The target is the pyocin immunity protein from Pseudomonas.

Target sequence: MNSAELEVYLRSLGRGYDELVEEGVVEKSRFIEVYPGALTLYISIEAGFDLAFVSETKEFEAIFLTLRKLVTEEPIFIGTLPEPYGFCRNRDEVHRAFGVPRRSKEAFRMPDPLGKVGGWDAYELEGERHRDIEIVFKYDVNLNVTCLAFSLKRNNT

Starting minibinder sequence: METVKLDFNDPEYDEPAKIFYKEIDTLILEAVKKGDKLKVEIKGKDRKITIIREEDGSWTVKSKKLN

Backbone model:
Amino acid sequence: MNSAELEVYLRSLGRGYDELVEEGVVEKSRFIEVYPGALTLYISIEAGFDLAFVSETKEFEAIFLTLRKLVTEEPIFIGTLPEPYGFCRNRDEVHRAFGVPRRSKEAFRMPDPLGKVGGWDAYELEGERHRDIEIVFKYDVNLNVTCLAFSLKRNNT
Amino acid sequence: METVKLDFNDPEYDEPAKIFYKEIDTLILEAVKKGDKLKVEIKGKDRKITIIREEDGSWTVKSKKLN
Repeated sequence: MNSAELEVYLRSLGRGYDELVEEGVVEKSRFIEVYPGALTLYISIEAGFDLAFVSETKEFEAIFLTLRKLVTEEPIFIGTLPEPYGFCRNRDEVHRAFGVPRRSKEAFRMPDPLGKVGGWDAYELEGERHRDIEIVFKYDVNLNVTCLAFSLKRNNT
Repeated sequence: METVKLDFNDPEYDEPAKIFYKEIDTLILEAVKKGDKLKVEIKGKDRKITIIREEDGSWTVKSKKLN
């Protein structure tokens, strides 16, 4: 996936599914509803590349790229990522590329079966062509990036 | 039977649960794919969701407000 392709999805965050289909950003496809009444719906673009939508509104809320398994048997994204994301394979490389995270958590234990994880770092992506997008790097216990997530910045106020 | 119990009322888990919801959904998908019995209990600040999938493919999904 090149920078232009990623940019199309980044600009699409916060927009409705029907609008995105009309513009050709996503193909008309069936949502993955994980269980009846799930609050999040998914579209898989390819293995390890998933788009998340709010079930009630169909708003495009997040992009997920799974780069290493955290869940046994989960699909992983084996394609290329544009700079700087393709160079961010572990926490040290993330910090070199993005600096001090806006929010972070050190390693901790999730309830089984997820178990021990390496924490996460959150950054705010800014730009003239982007709304306030948050990127989260999630780590395994060896501090390798398992998942890269893009979503609109949360505001609790 | 695979059982996942996530209690997000604990301050230690509140933000981690919001960060890892994709991975939780993936666990559920993998259990469904295997055809196993599944019980997931997700307890947040305002709501508890109980998801049960029986071996015959039937679902029980309960959502309860906590306040």

All structures and outcomes here are computed predictions, not laboratory measurements.

## Variant 1: position 20

The binder edit p.Phe20Leu replaces a helix 1 ring that touches target Leu70, Phe108, Met110, Val117 and Lys138. Predicted binding is essentially unchanged, and the starting design remains the baseline. Leucine keeps only Met110, but binder Tyr13 now meets target Phe108 and Met110, which may compensate for the missing ring.

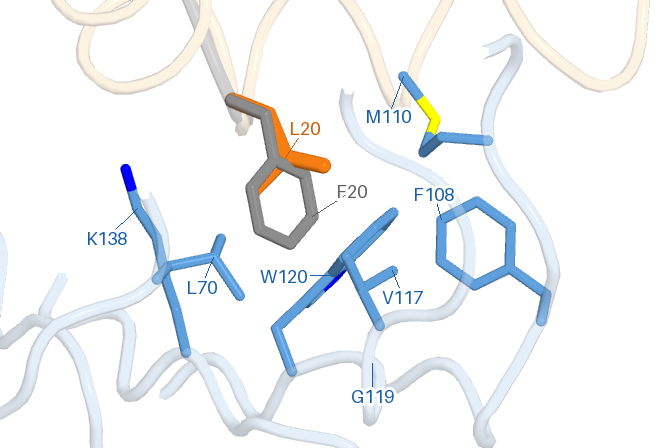
The p.Phe20Leu edit, with the old side chain in gray, the new one in orange, and target residues including Phe108, Met110 and Lys138 in blue. In every panel, a dashed line is a polar contact in that particular model; a bond that most other predictions lack is treated as absent in the text.

## Variant 2: position 28

In p.Ile28Glu, an acid replaces a helix residue resting against target Val34 and Tyr35. Predicted affinity is much lower. The binder can no longer be placed reliably, probably because a charged carboxylate is a poor partner for this nonpolar loop surface.

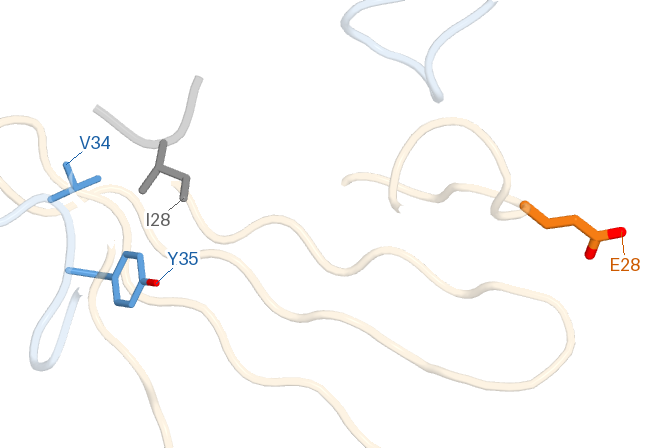
The p.Ile28Glu edit, overlaid on the baseline pose beside target Val34 and Tyr35.

## Variant 3: position 27

Binder Leu27, in the helix, contacts target Val71, Pro113 and Leu114, and p.Leu27Asn makes it polar. The variant is a far poorer predicted binder, with no well-defined binding position. An amide likely pays to shed water here without finding hydrogen-bond partners among these hydrocarbon side chains.

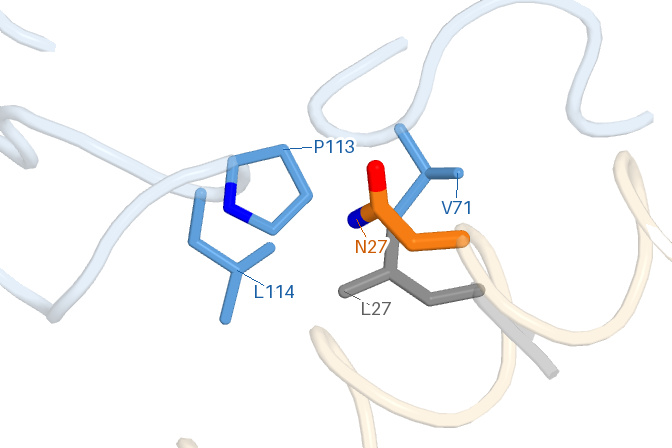
The p.Leu27Asn edit, overlaid on the baseline pose with target Val71, Pro113 and Leu114.

## Variant 4: position 61

The edit p.Val61Ile enlarges a strand 5 residue that only grazes target Tyr35 and Pro36. Predicted affinity stays about level, so the edit is not kept. Isoleucine sits more firmly against Pro36, but the added nonpolar contact appears to contribute little.

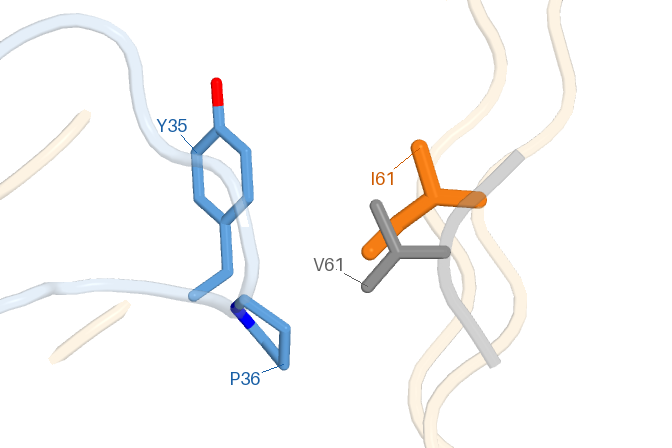
The p.Val61Ile edit beside target Tyr35 and Pro36.

## Variant 5: position 7

With p.Asp7Ser, strand 1 loses an acid that has no stable target contact. Predicted binding is improved, and this variant becomes the baseline. Serine merely brushes target Pro111, but binder Leu6 now reaches target Leu114, and binder Lys18 forms a salt bridge with target Glu61, while some other contacts lapse. Removing the charge may let the strand settle nearer the target's nonpolar loop.

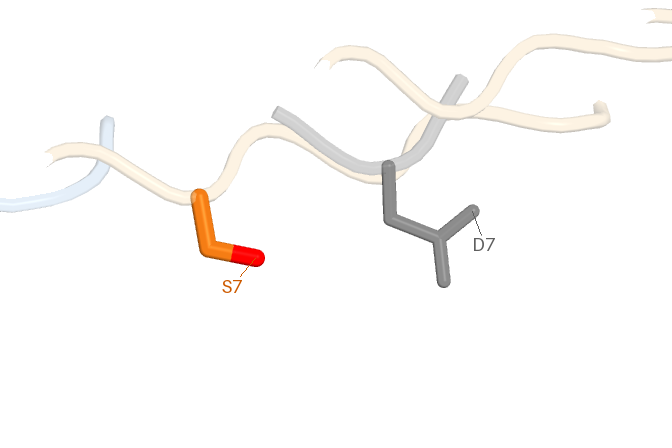
The p.Asp7Ser edit, with the earlier binder overlaid on the new pose and no target residue near enough to draw.

## Variant 6: position 61

Binder Val61 now rests against target Tyr35, and p.Val61Ala trims it to a methyl group. Predicted affinity is lower. Alanine still contacts Tyr35 but presumably covers less of the ring, consistent with the earlier tolerance of the larger isoleucine. The salt bridge from binder Lys18 to target Glu61 also disappears.

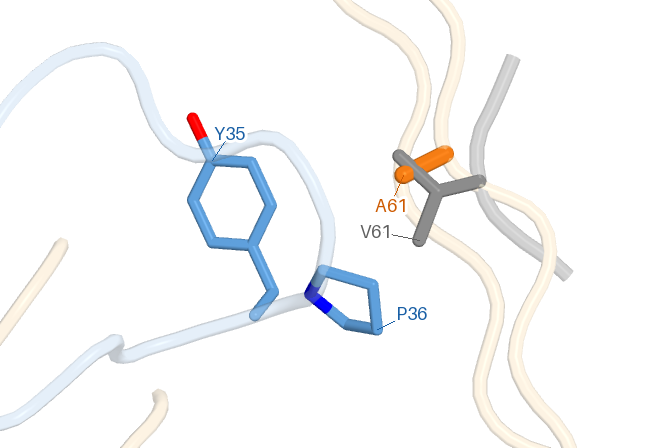
Target Tyr35 and Pro36 alongside p.Val61Ala.

## Variant 7: position 63

The edit p.Ser63Asn alters a strand 5 residue with no persistent hold on the target. Predicted binding is about the same, and the baseline stands. Asparagine skims target Leu39, suggesting a peripheral site where either small polar side chain fits.

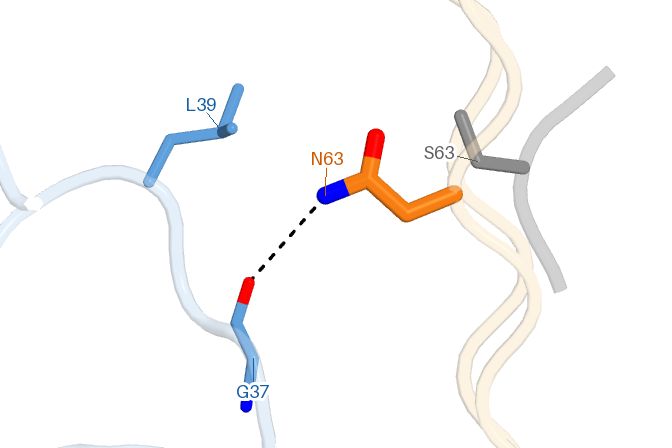
The p.Ser63Asn edit near target Gly37 and Leu39.

## Variant 8: positions 15, 21 and 23

This variant carries p.Glu15Asn/p.Tyr21Phe/p.Glu23Lys. Binder Glu15, in a loop, touches target Arg154. In the binder helix, Tyr21 grazes target Tyr42, while Glu23 contacts target Leu70 and Leu114 and forms a salt bridge with target Lys138.

Predicted binding is sharply reduced. Asn15 hydrogen-bonds to target Glu134 and Ser151, Phe21 still grazes Tyr42, and Lys23 pairs with target Glu74 instead. Binder Ile19 also loses its backbone hydrogen bond to Lys138. Reversing the charge beside that lysine is a plausible cause, although no edit is isolated.

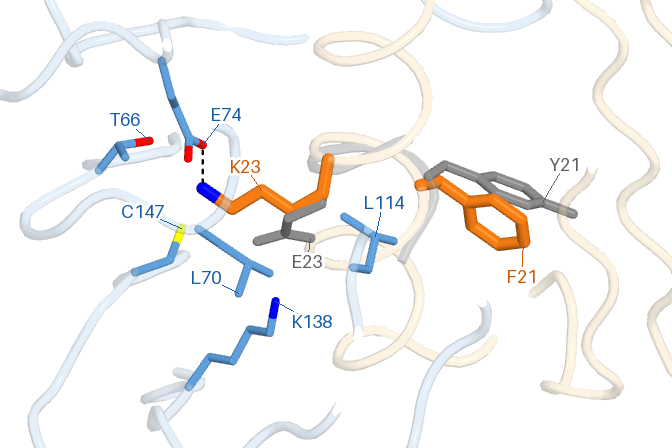
The p.Tyr21Phe/p.Glu23Lys edits with target residues including Leu70, Glu74 and Lys138.

## Variant 9: positions 11, 18 and 30

The edits are p.Pro11Lys/p.Lys18Tyr/p.Glu30Asp. Binder Pro11, in strand 2, has no stable target contact. In the helix, Lys18 forms a salt bridge with target Glu61, and Glu30 touches target Val71 and Glu74.

Predicted affinity is higher, and all three edits enter the baseline. Lys11 stays off the interface, Tyr18 lightly touches Glu61, and Asp30 retains Val71. The binder repositions, bringing its Met1 to target Trp120 and its Tyr13 to target Arg109 and Met110. The gain may come from this rearrangement, but cannot be assigned to one edit.

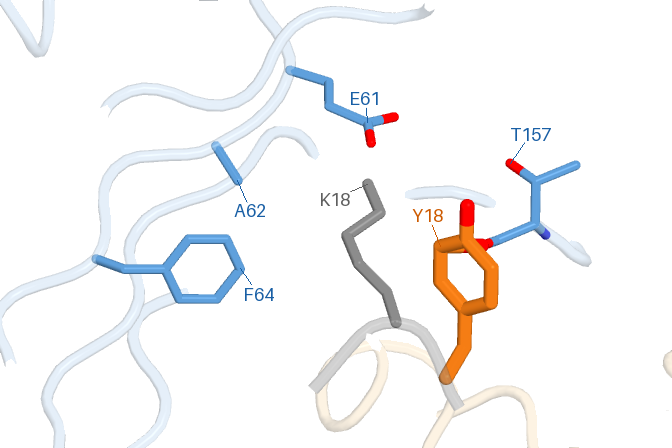
The p.Lys18Tyr edit with target Glu61, Ala62, Phe64 and Thr157.

## Variant 10: positions 10, 41 and 43

In p.Asp10Leu/p.Glu41Thr/p.Lys43Asn, a loop and strand 3 lose charged residues that do not consistently reach the target. Predicted binding is effectively unchanged, and the edits are not retained. The replacements also stay clear of the target, which may explain why they are tolerated even though the binder shifts.

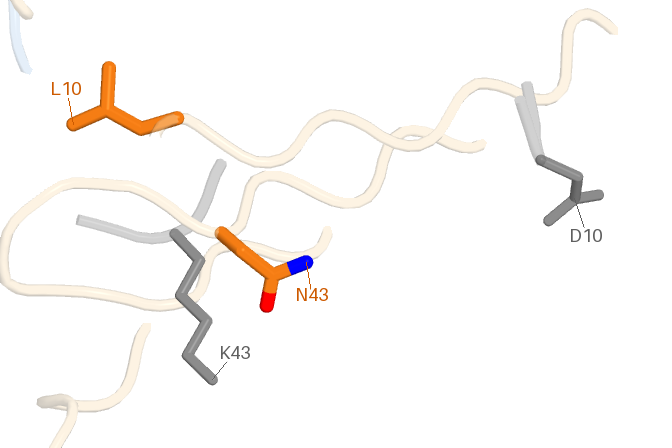
The p.Asp10Leu/p.Lys43Asn edits, with the earlier binder overlaid on the new pose and no target residue in drawing range.

## Variant 11: position 20

Binder Phe20 lies against target Phe108, Trp120 and Lys138 in this baseline, and p.Phe20Thr makes it small and polar. The result is a much poorer predicted binder. In an altered pose, threonine touches target Phe64 and hydrogen-bonds to Lys138. Since leucine is tolerated in the starting design, the site probably needs hydrophobic bulk more than a ring as such.

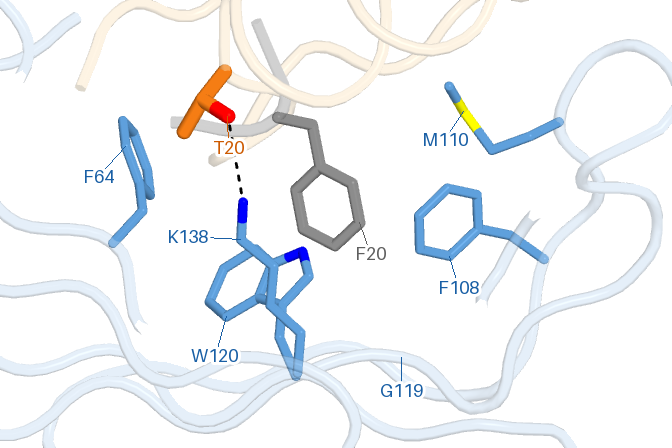
The p.Phe20Thr edit among target residues including Phe64, Phe108, Trp120 and Lys138.

## Variant 12: positions 15, 23 and 46

This variant combines p.Glu15Asp/p.Glu23Ala/p.Asp46Glu. Binder Glu15 makes a backbone hydrogen bond to target Lys105, binder Glu23 pairs with target Lys138 beside Leu70 and Leu114, and binder Asp46 lies in a loop off the interface.

Predicted affinity is far lower. The binder moves, leaving Asp15 only brushing target Glu73, Ala23 only brushing target Val34, and Glu46 unengaged. As in variant 8, loss of the Lys138 salt bridge is a likely contributor, but both variants also change position 15.

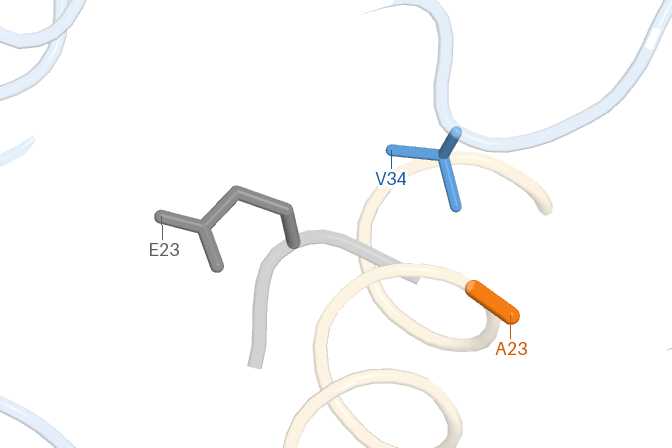
The p.Glu23Ala edit near target Val34, with the earlier binder overlaid on the new pose.

## Variant 13: positions 22, 51 and 63

The edits are p.Lys22Tyr/p.Ile51Trp/p.Ser63Val. Binder Lys22, in the helix, lies along target Tyr42 and Phe64 and forms a salt bridge with target Asp50. Binder Ile51, in strand 4, touches target Tyr35, while Ser63 has no regular partner.

Predicted binding is greatly reduced. Tyr22 keeps the same neighbors and adds target Cys147, but offers Asp50 only a hydrogen bond. Trp51 retains Tyr35 and hydrogen-bonds to the backbone of target Pro36, and Val63 remains unengaged. The lost charge pair or the added bulk may outweigh these new contacts.

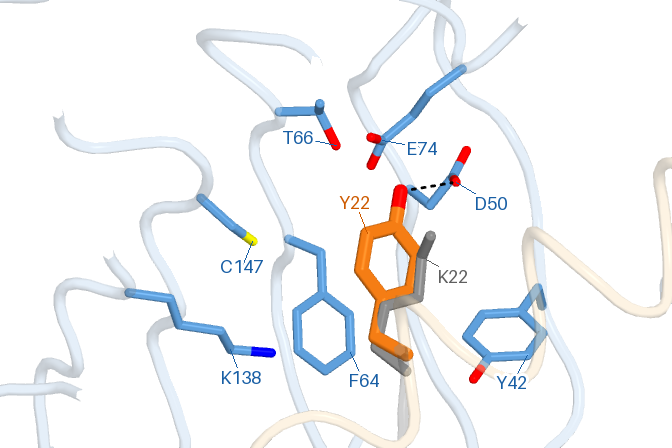
The p.Lys22Tyr edit with target residues including Tyr42, Asp50, Phe64 and Cys147.

## Variant 14: positions 20, 21 and 26

The helix receives p.Phe20Leu/p.Tyr21Phe/p.Thr26Ile. Binder Phe20 contacts target Phe108, Trp120 and Lys138. Binder Tyr21 sits among target Thr40, Tyr42, Ala52 and Phe64 and hydrogen-bonds to target Glu61, while binder Thr26 touches target Val71.

This is a poorer predicted binder. With the pose displaced, Leu20 just reaches target Met110, Phe21 moves to target Leu39, and Ile26 keeps Val71. Phenylalanine lacks the hydroxyl for bonding to Glu61, which may matter, though the edits cannot be separated.

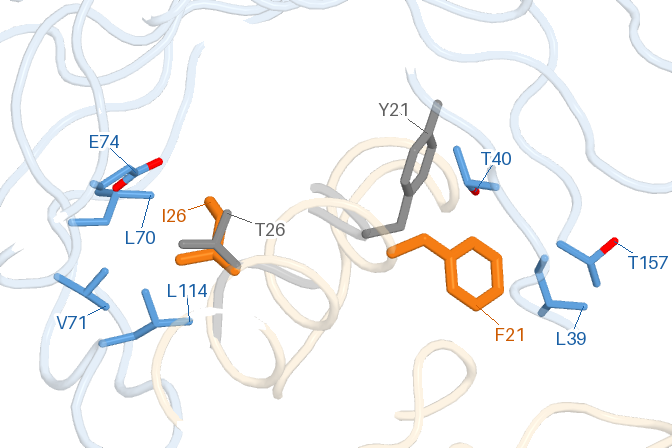
The p.Tyr21Phe/p.Thr26Ile edits with target residues including Leu39, Thr40 and Val71.

## Variant 15: position 5

The edit p.Lys5Glu reverses the charge of a strand 1 residue without a lasting target contact. Predicted affinity is much lower. Glutamate does not engage the target either, so local contacts do not explain the result. Elsewhere, binder Met1 loses target Trp120 and binder Tyr13 loses target Arg109 and Met110, suggesting an indirect effect.

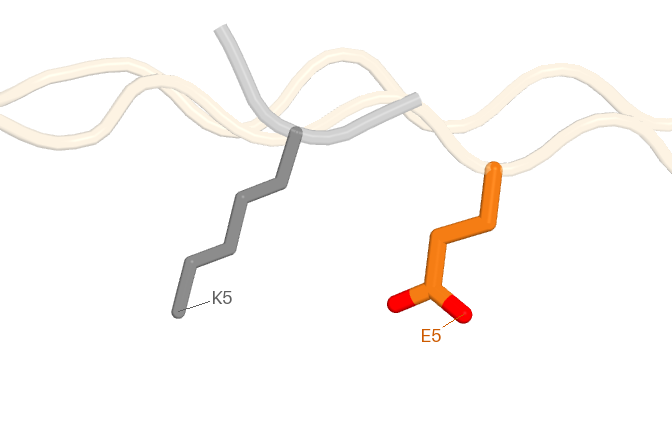
The p.Lys5Glu edit, with the earlier binder overlaid on the new pose and no target residue close enough to show.

## Variant 16: positions 2, 19 and 61

This variant carries p.Glu2Gln/p.Ile19Phe/p.Val61Ile. Binder Glu2, in a loop, grazes target Arg103 and Arg154. Binder Ile19, in the helix, fits against target Phe64, Val136 and Ala149, with a backbone hydrogen bond to target Lys138. Binder Val61 touches target Tyr35.

Predicted binding is reduced. Gln2 has no stable contact, and Ile61 adds target Pro36. Phe19 keeps Val136 and the hydrogen bond but trades Phe64 and Ala149 for target Trp120. Given the neutral result of variant 4, a poorly fitting ring at position 19 is a reasonable, unproven explanation.

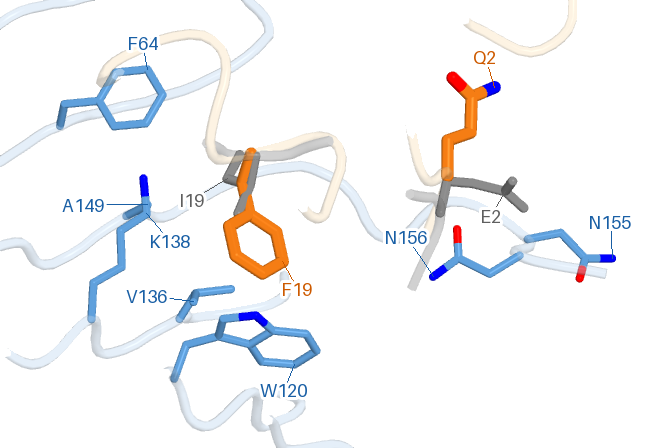
The p.Glu2Gln/p.Ile19Phe edits with target residues including Phe64, Trp120, Val136 and Ala149.

## Variant 17: position 26

In p.Thr26Asp, an acid replaces the helix threonine that touches target Val71. Predicted affinity is far lower. The binder shifts, and aspartate finds no steady partner. Its charge probably suits neither nonpolar Val71 nor the nearby target Glu74.

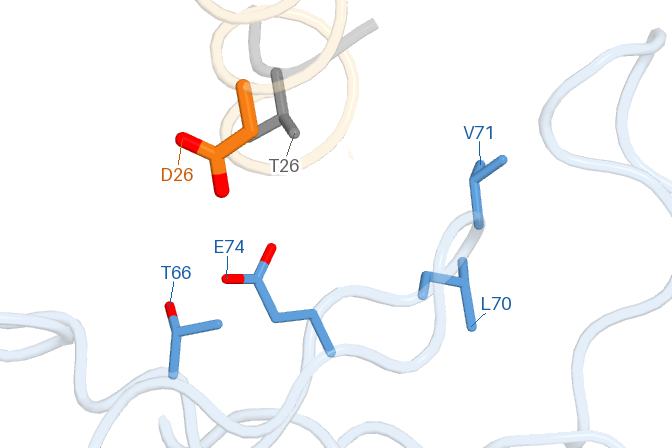
The p.Thr26Asp edit with target Thr66, Leu70, Val71 and Glu74.

## Final design and target preferences

The best design is variant 9, carrying p.Asp7Ser/p.Pro11Lys/p.Lys18Tyr/p.Glu30Asp. It is a far better predicted binder than the starting design, and its interface is modelled with confidence.

Final sequence: METVKLSFNDKEYDEPAYIFYKEIDTLILDAVKKGDKLKVEIKGKDRKITIIREEDGSWTVKSKKLN

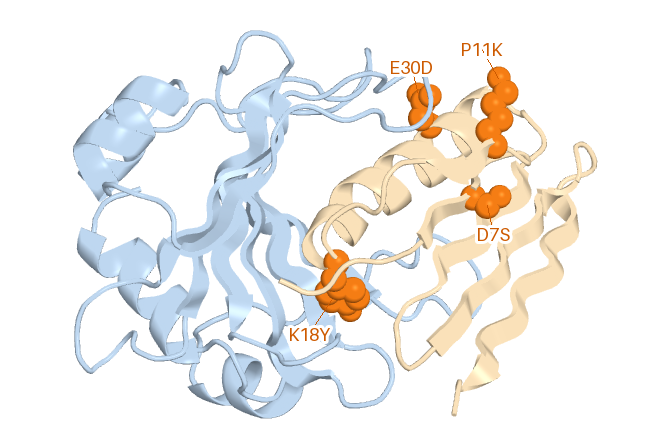
The final complex, with the target in pale blue, the binder in pale orange, and side chains that differ from the start as orange spheres.

The predictions favor an interface carried by the binder helix. Its nonpolar positions suit a branched side chain at 19 against target Phe64, Val136 and Ala149, a large hydrophobic one at 20 near target Phe108 and Trp120, leucine at 27 against target Pro113 and Leu114, and isoleucine at 28 against target Val34 and Tyr35. Binder Ile51, Trp59 and Val61 also cover Tyr35, with at least valine's bulk preferred at 61.

On evidence from combined edits, the predictions also favor keeping binder Tyr21, Lys22 and Glu23 paired with target Glu61, Asp50 and Lys138, respectively. Outside the helix, they prefer serine to aspartate at binder position 7. They disfavor acids at 5, 26 and 28 and small polar residues at 20 and 27.